Designing a minibinder against a bacterial DUF6922 protein

The site on this bacterial DUF6922 domain-containing protein posed a mixed chemical problem. Aromatic and aliphatic side chains lay beside charged groups, a short loop and the end of the chain. A binder had to cover the greasy parts without leaving polar groups buried and unpaired.

Target sequence: MKKMNTSNQTTKLPNNLKKYFWDCDFESLNIKEYPVFIIERILNFGNLDSVRWLSFNTDETTIIRIINKSRNLTKKTKNYWETMLG

Starting binder, 94 residues: NEKEDLYNKGMELAKILAEAEDKNSPEYKKARAEAKKIVEKALDIIEEQQVVLSKILENEGNFSKKELKEKKKEARRVYRKFLRLVNKLKKFVQ

The predicted pose of the binder on its target:
């Protein structure tokens, strides 16, 4: 009997985000295992479509924590998101 | 206004979905479908505020300090309001 991994199907990144993850195995990414990396990448490089996905699929508290504590956000990104969510 | 009506309808749907006894009823399924539509519209509003803030930040020199503060505050208020609506509804429509 085939085992369905429902968690993997619901947490897997949609293909339209692949362009932001050029340096890793995109198909192995999921938001539950790699939340900080994925959120940082989207905040730094993402377009409206990626932030739309992020807004629906992640917790606001997690995003705010990353905005405040991350060392991997550009100055422009940090300023933008602190203004919007800070 | 349209944004306020959308927010109020979304909050009403959140209450209906949270209090529902039969999640297989036609009434629940209809409410869930409506909530999905409202989430999409709320996400559109969120995206609008992202563009608004980008324009504010690109054109800061065109505003007094007071004007800039108020423009940023309004964009943040609308963004947060509709993000909270999305967060409240998304557990029912995922």
């Amino acid at each position: 009997m085939k085992k369905m991994n429902t968690s993997n199907q619901t947490t897997k990144l949609p293909n339209n985000l692949k362009k932001y993850f050029w340096d890793c195995d995109f198909e192995s990414l999921n938001i539950k295992e790699y939340p900080v990396f994925i959120i940082e990448r989207i905040l730094n490089f993402g377009n409206l479509d990626s932030v739309r996905w992020l807004s629906f699929n992640t917790d606001e508290t997690t995003i705010i924590r990353i905005i405040n504590k991350s060392r991997n956000l550009t100055k422009k990104t940090k300023n933008y998101w602190e203004t919007m969510l800070g | 206004n349209e944004k306020e009506d959308l927010y109020n309808k979304g909050m009403e749907l959140a209450k209906i979905l949270a209090e529902a006894e039969d999640k297989n009823s036609p009434e629940y399924k209809k409410a869930r479908a409506e909530a999905k539509k409202i989430v999409e519209k709320a996400l559109d509003i969120i995206e609008e505020q992202q563009v608004v803030l980008s324009k504010i930040l690109e054109n800061e020199g065109n505003f007094s300090k007071k004007e800039l503060k108020e423009k940023k505050k309004e964009a943040r208020r609308v963004y947060r309001k509709f993000l909270r609506l999305v967060n409240k509804l998304k557990k029912f429509v995922q």

All structures and changes in binding described here were a computer model's predictions rather than experimental observations.

The binder faced the target with its second and third helices. Helix 2 ran past the target's Phe56, Arg52, Leu48 and Tyr80, while helix 3 crossed from target Thr83, Met84 and Leu85 to Glu60 and Phe56. Each mutant was made from the running best, initially the starting design, and compared with it. All mutations were in the binder.

Asn87→Gln made the design more likely to bind, by the model. In helix 3, the asparagine had only grazed target Ser55, Thr58 and Glu60. Glutamine hydrogen-bonded to their backbone and lay against target Asp59 and Glu60, so its extra methylene probably brought the amide within reach of the loop. Salt bridges also formed from binder Arg84 to target Glu60 and from binder Lys90 to target Asp59. This mutant became the running best.

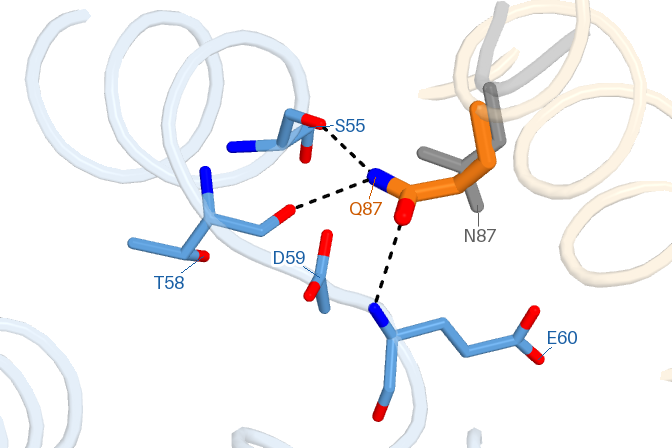
Asn87→Gln with target Ser55, Thr58, Asp59 and Glu60, showing the old side chain in gray, the new one in orange and target residues in blue. Only one of the repeated predictions is pictured each time, with dashes for its possible hydrogen bonds; the text goes by what most predictions agree on, which may be fewer bonds.

Ser54→Phe scored far below the running best. Like the serine, the ring in helix 2 only brushed target Tyr80. Meanwhile binder Gln50 lost target Trp81, and binder Arg76 lost its hydrogen bonds to the backbone of target Glu82 and Gly86. Binder Arg80 gained one to target Leu85, but the added bulk seemed mainly to disturb the surrounding fit.

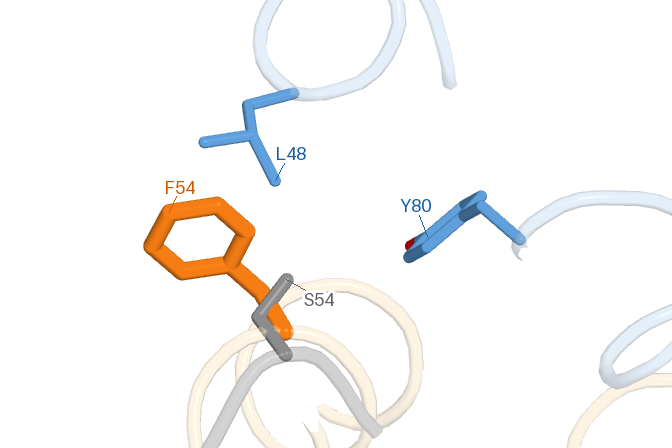
Ser54→Phe with target Leu48 and Tyr80.

Lys30→Ala/Arg84→His scored level with the running best and was not kept. Binder position 30 had no lasting contact with the target in either form. Histidine in helix 3 gave up the arginine's salt bridge to target Glu60, suggesting that this charge pair contributed little.

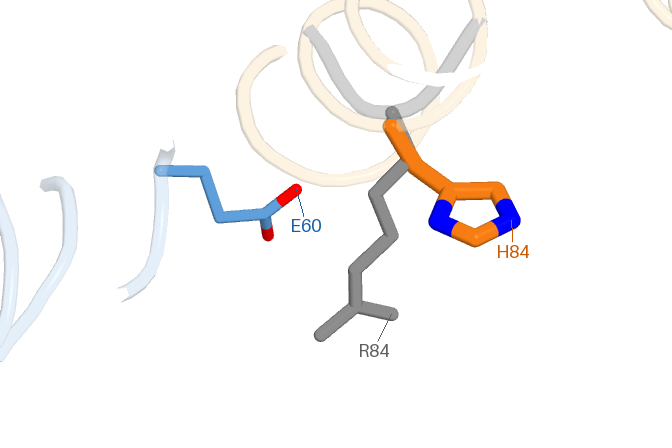
Arg84→His with target Glu60.

With Ser54→Val/Arg76→Tyr, the design was much less likely to bind, by the model, which could not place it reliably on the target. Binder Arg76 had hydrogen-bonded from helix 3 to the backbone of target Glu82, Thr83 and Gly86. Tyrosine lacks the charge and multiple donors suited to that job, but the branched valine beside target Tyr80 could also have been responsible.

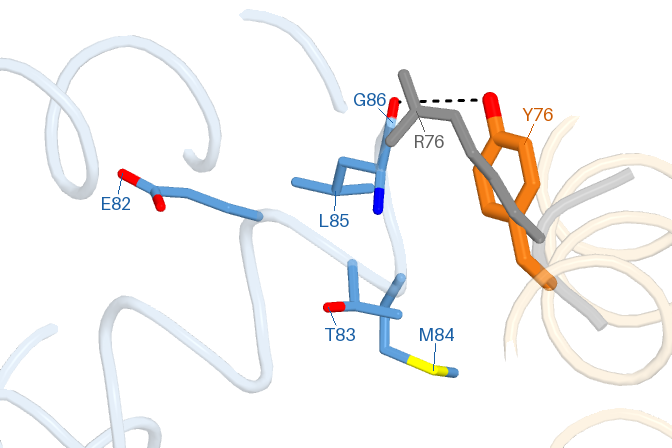
Arg76→Tyr with the target segment from Glu82 to Gly86.

Leu83→Phe scored far below the running best. The helix 3 leucine had rested against target Ser55, Glu60 and Leu85. Phenylalanine kept these neighbors and also reached target Ile63, so lost contacts did not explain the result. Perhaps the rigid ring fitted the space poorly.

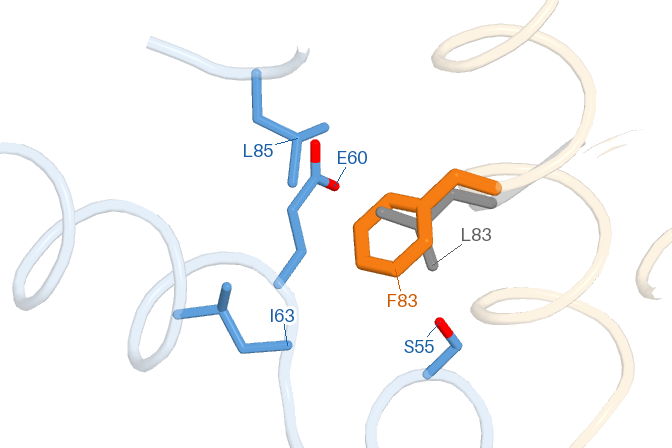
Leu83→Phe with target Ser55, Glu60, Ile63 and Leu85.

Leu57→Met/Leu83→Phe also scored below the running best, though less severely. Methionine in helix 2 kept the leucine's contact with target Tyr80 and extended to target Asn79. This time the phenylalanine touched target Ser55 and Glu60 but not Leu85. Given its result alone, the ring was the likelier liability.

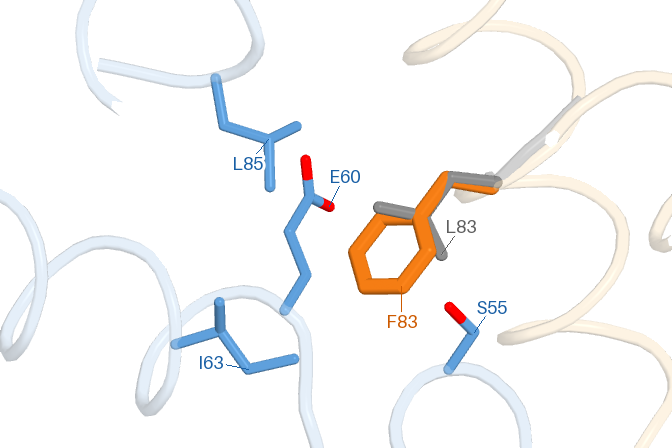
Leu83→Phe in the double mutant, with target Ser55, Glu60, Ile63 and Leu85.

Ala75→Met left the design less likely to bind, by the model. The helix 3 alanine had hardly reached target Met84, whereas methionine settled against it, as did binder Gln50 and Arg76. However, Arg76 lost its hydrogen bonds to the backbone of target Glu82 and Gly86. The new nonpolar contact apparently did not repay the polar ones it displaced.

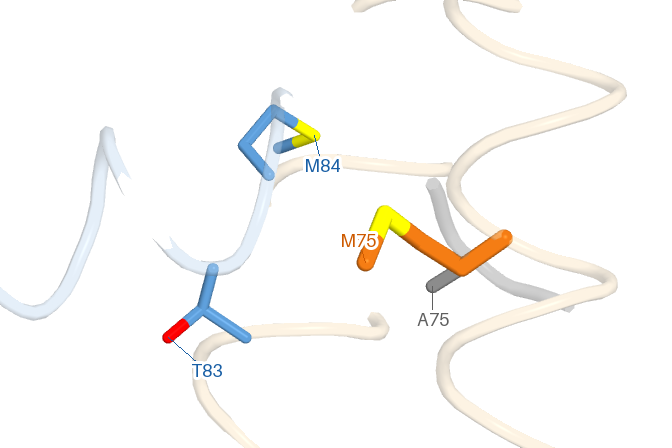
Ala75→Met with target Thr83 and Met84.

Ser54→Met/Gln87→Met scored far below the running best and yielded no trustworthy arrangement of the complex. Methionine could not replace the glutamine's hydrogen bonds to the backbone of target Ser55, Thr58 and Glu60. Binder position 54, beside target Tyr80, had also grown again, so either mutation could have caused the drop.

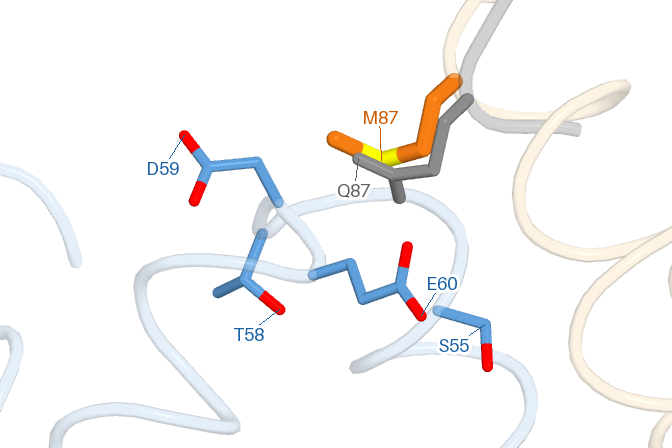
Gln87→Met with target Ser55, Thr58, Asp59 and Glu60.

Ile46→Met/Leu57→Met scored above the running best and replaced it. Both positions lay in helix 2. Ile46 had made no persistent target contact, while Met46 lightly touched target Ser55, and Met57 spanned target Asn79 and Tyr80. Binder Arg80 gained a hydrogen bond to the backbone of target Leu85, and binder Arg84 lost its salt bridge. Flexible, unbranched side chains may have let the helices settle better, though this mutant alone could not apportion the credit.

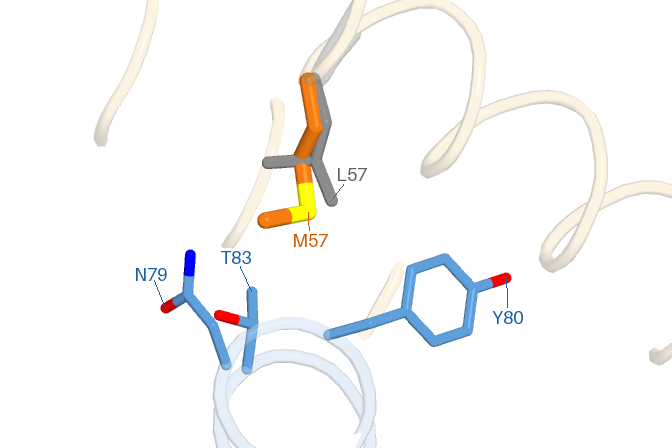
Leu57→Met with target Asn79, Tyr80 and Thr83.

After Arg76→Ile/Lys90→Met, binding was much less likely, by the model, and the binder's position was uncertain. Both mutations replaced a positive group in helix 3 with a nonpolar one. Arg76 had held the backbone near the target's C-terminus, while Lys90 had lain against target Phe56, hydrogen-bonded to the backbone of Thr58 and paired with Asp59. Losing either set of polar contacts could have mattered.

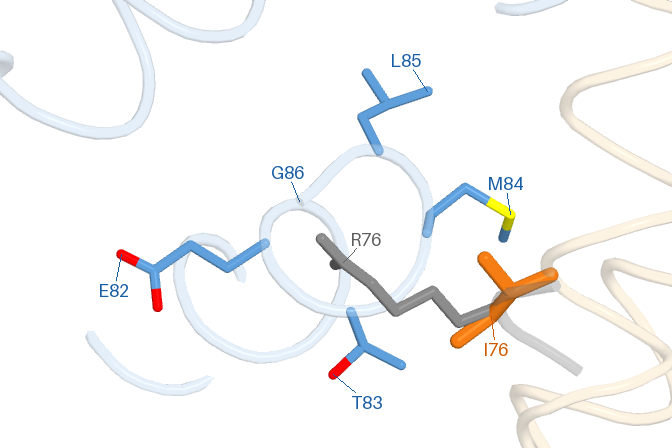
Arg76→Ile with the target segment from Glu82 to Gly86.

Arg76→Asn/Tyr79→Val scored far below the running best, again without a dependable model of the complex. Asparagine is polar, but was probably too short to reach the backbone that arginine had held. Valine, a turn along helix 3, offered much less surface than the tyrosine that had covered target Trp81, Met84 and Leu85. The two effects could not be separated.

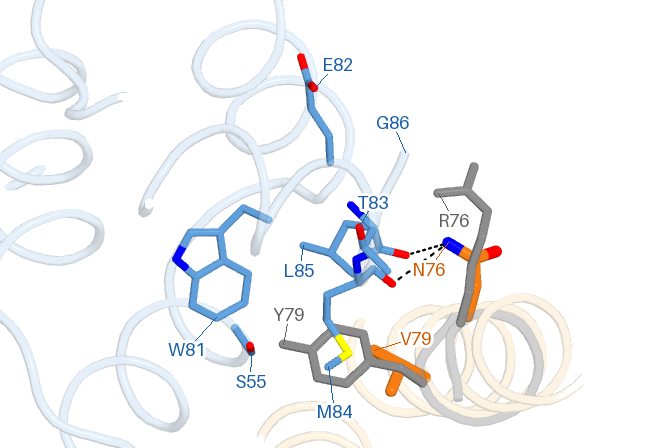
Arg76→Asn/Tyr79→Val with target Ser55 and the segment from Trp81 to Gly86.

Arg80→Lys/Arg84→His was about as likely to bind as the running best, by the model, and was set aside. Lysine lost the arginine's hydrogen bond to the backbone of target Leu85 and only skimmed Met84 and Leu85. Binder position 84 stayed marginal to target Glu60. Neither of these helix 3 arginines appeared essential.

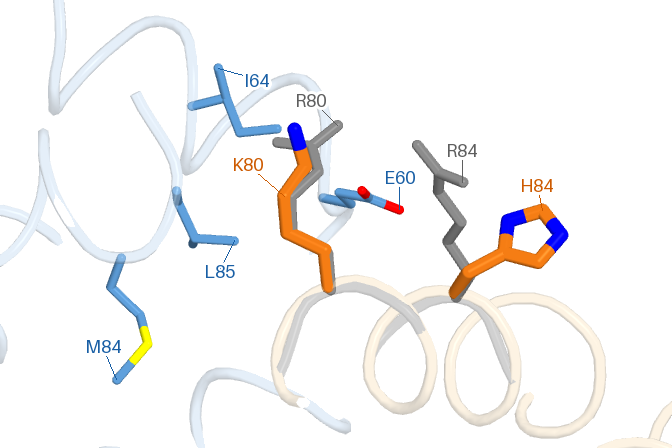
Arg80→Lys/Arg84→His with target Glu60, Ile64, Met84 and Leu85.

Glu47→Arg/Leu53→Phe scored far below the running best. In helix 2, the charge reversal exchanged a salt bridge with target Arg52 for one with target Asp49, whose like charge had sat near the glutamate. Phenylalanine touched the same target residues as leucine had: Tyr80, Thr83 and Met84. Binder Glu40 lost its backbone hydrogen bond with target Arg52, and binder Met57 and Arg76 lost contact with target Asn79 and Leu85, respectively. The charge, the bulk or both may have shifted the fit.

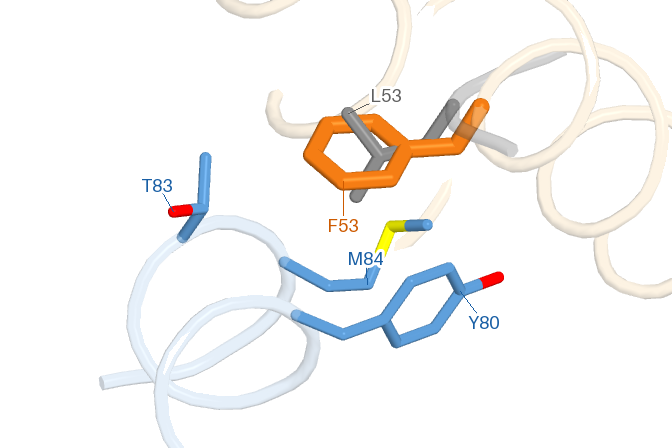
Leu53→Phe with target Tyr80, Thr83 and Met84.

Leu43→Asn scored about even with the running best and was not adopted. Asparagine still lay along target Arg52, although binder Glu40 lost its backbone hydrogen bond there and binder Glu47 no longer pressed against the arginine. Their salt bridges remained, and this helix 2 position seemed not to need a hydrophobic residue.

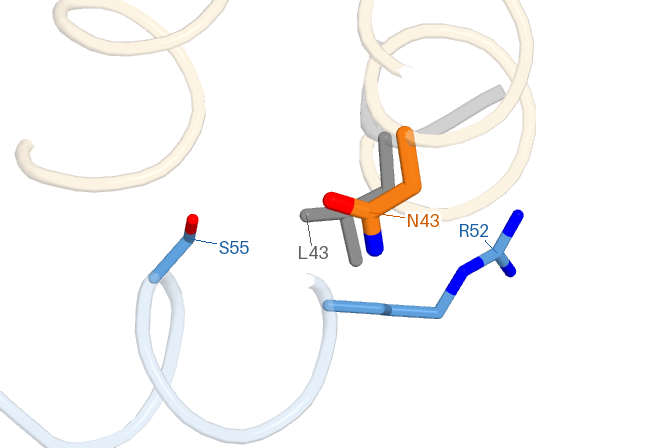
Leu43→Asn with target Arg52 and Ser55.

By the model, Glu40→Gly/Leu43→Ile was less likely to bind. Isoleucine maintained contact with target Arg52, but glycine gave up both the salt bridge and the backbone hydrogen bond to it. Binder Gln50 also left target Val51, and binder Arg80 traded its hydrogen bond to target Leu85 for simple contact. The missing acid was a plausible cause, as was glycine's tendency to weaken a helix, though isoleucine was not tested alone.

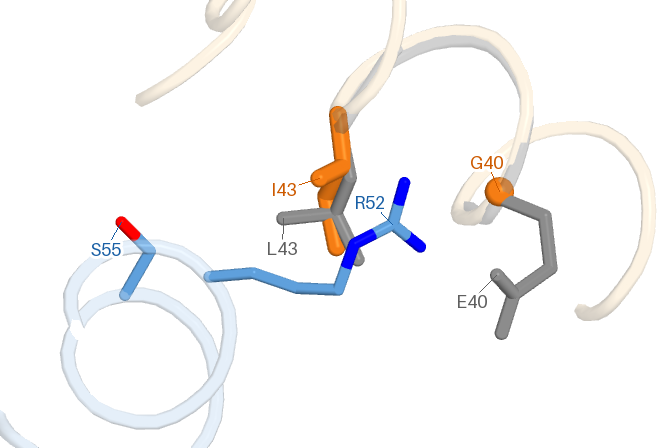
Leu43→Ile/Glu40→Gly with target Arg52 and Ser55.

Glu47→Lys/Arg80→Met scored below the running best. Lysine, like arginine before it, stayed against target Leu48 and paired with Asp49 instead of Arg52. Methionine touched target Leu85 but lost the hydrogen bond, and binder Arg76 lost its bond to the backbone of target Glu82. Binder Arg84 regained its salt bridge to target Glu60. A positive charge near target Arg52 may have been unfavorable, but the methionine could have contributed too.

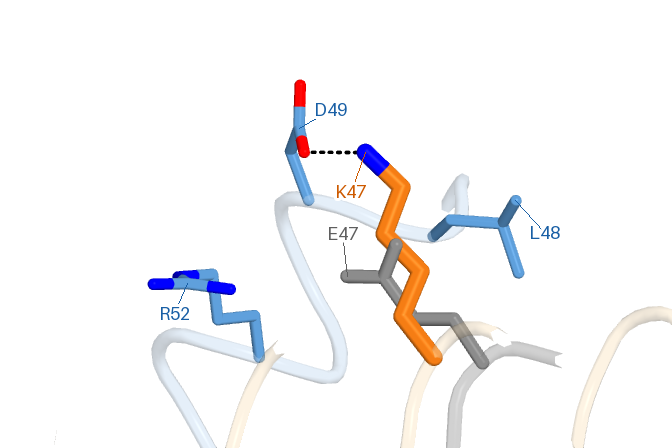
Glu47→Lys with target Leu48, Asp49 and Arg52.

Gln50→Asp/Leu53→Phe made binding far less likely, by the model. The helix 2 glutamine had nestled among target Leu48, Val51 and Trp81, with a backbone hydrogen bond to Tyr80. The shorter aspartate added a further hydrogen bond to Tyr80 but lost Val51 and Trp81, and its charge probably suited these greasy surroundings poorly. Phenylalanine again found no new partners, and binder Met57 and Arg76 again lost target Asn79 and Leu85, hinting at crowding by the ring.

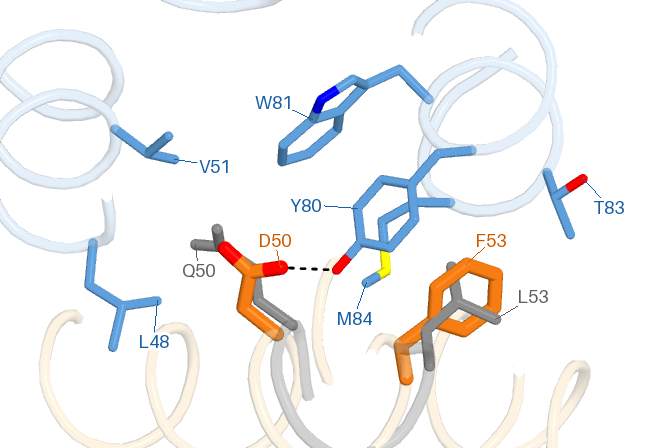
Gln50→Asp/Leu53→Phe with target Leu48, Val51, Tyr80, Trp81, Thr83 and Met84.

Arg80→Leu/Val86→Ile scored below the running best. Leucine replaced the hydrogen bond to target Leu85 with nonpolar contact, and binder Leu83 lost its own contact with that residue. Isoleucine, further along helix 3, met target Phe56 as valine had, and binder Arg84 again paired with target Glu60. Since lysine had been tolerated at binder position 80, a positive charge near the target's C-terminus may have mattered more than the particular hydrogen bond, though isoleucine could have shared the blame.

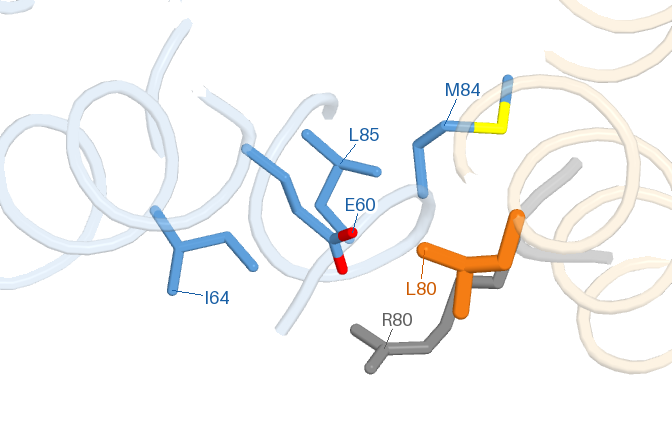
Arg80→Leu with target Glu60, Ile64, Met84 and Leu85.

The reversion Met57→Leu scored much the same as the running best, which was retained. Leucine kept target Tyr80 and gave up Asn79. That extra reach therefore seemed unimportant, pointing to Ile46→Met as the likelier source of the pair's earlier gain, although its faint contact with the target did not explain why.

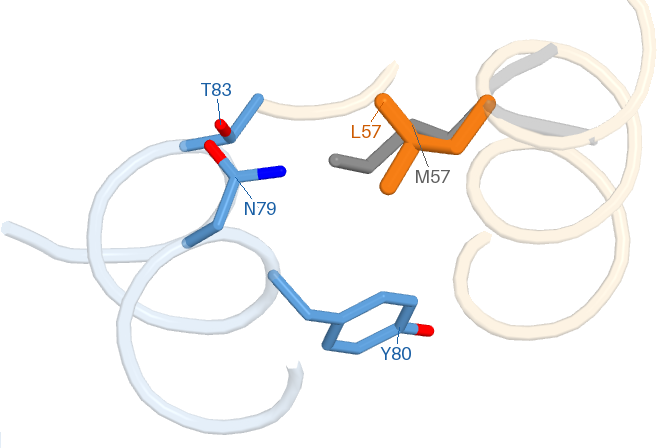
Met57→Leu with target Asn79, Tyr80 and Thr83.

The best design overall carried Ile46→Met/Leu57→Met/Asn87→Gln. It scored far above the starting design, and its predicted interface was confident.

Final binder: NEKEDLYNKGMELAKILAEAEDKNSPEYKKARAEAKKIVEKALDIMEEQQVVLSKIMENEGNFSKKELKEKKKEARRVYRKFLRLVQKLKKFVQ

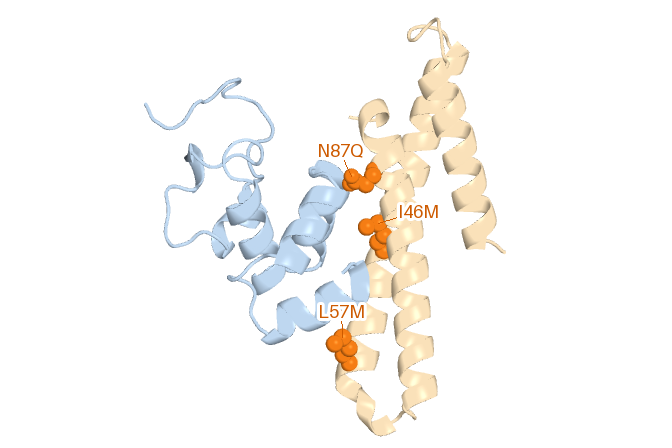
The whole final complex, with the target in pale blue, the binder in pale orange and side chains that differ from the start as orange spheres.

The predictions favored a binder that offered long polar side chains to the target's exposed backbone. Glutamine at binder position 87, reaching target Ser55, Thr58 and Glu60, had the most direct support. Binder Lys90 served the same loop and Arg76 held the target's C-terminal segment, though both were only mutated in pairs. With the same caveat, the predictions favored acids at binder positions 40 and 47 facing target Arg52, glutamine at 50 and a positive residue at 80.

The favored nonpolar surface used leucine at binder positions 53 and 83, tyrosine at 79 over target Trp81, Met84 and Leu85, methionine at 46, and either methionine or leucine at 57 against target Tyr80. Binder positions 30, 43 and 84 tolerated change. The predictions argued against extra bulk at binder positions 54, 75 and 83, and probably 53, and against giving up polar contacts with the target's backbone merely to add greasy surface.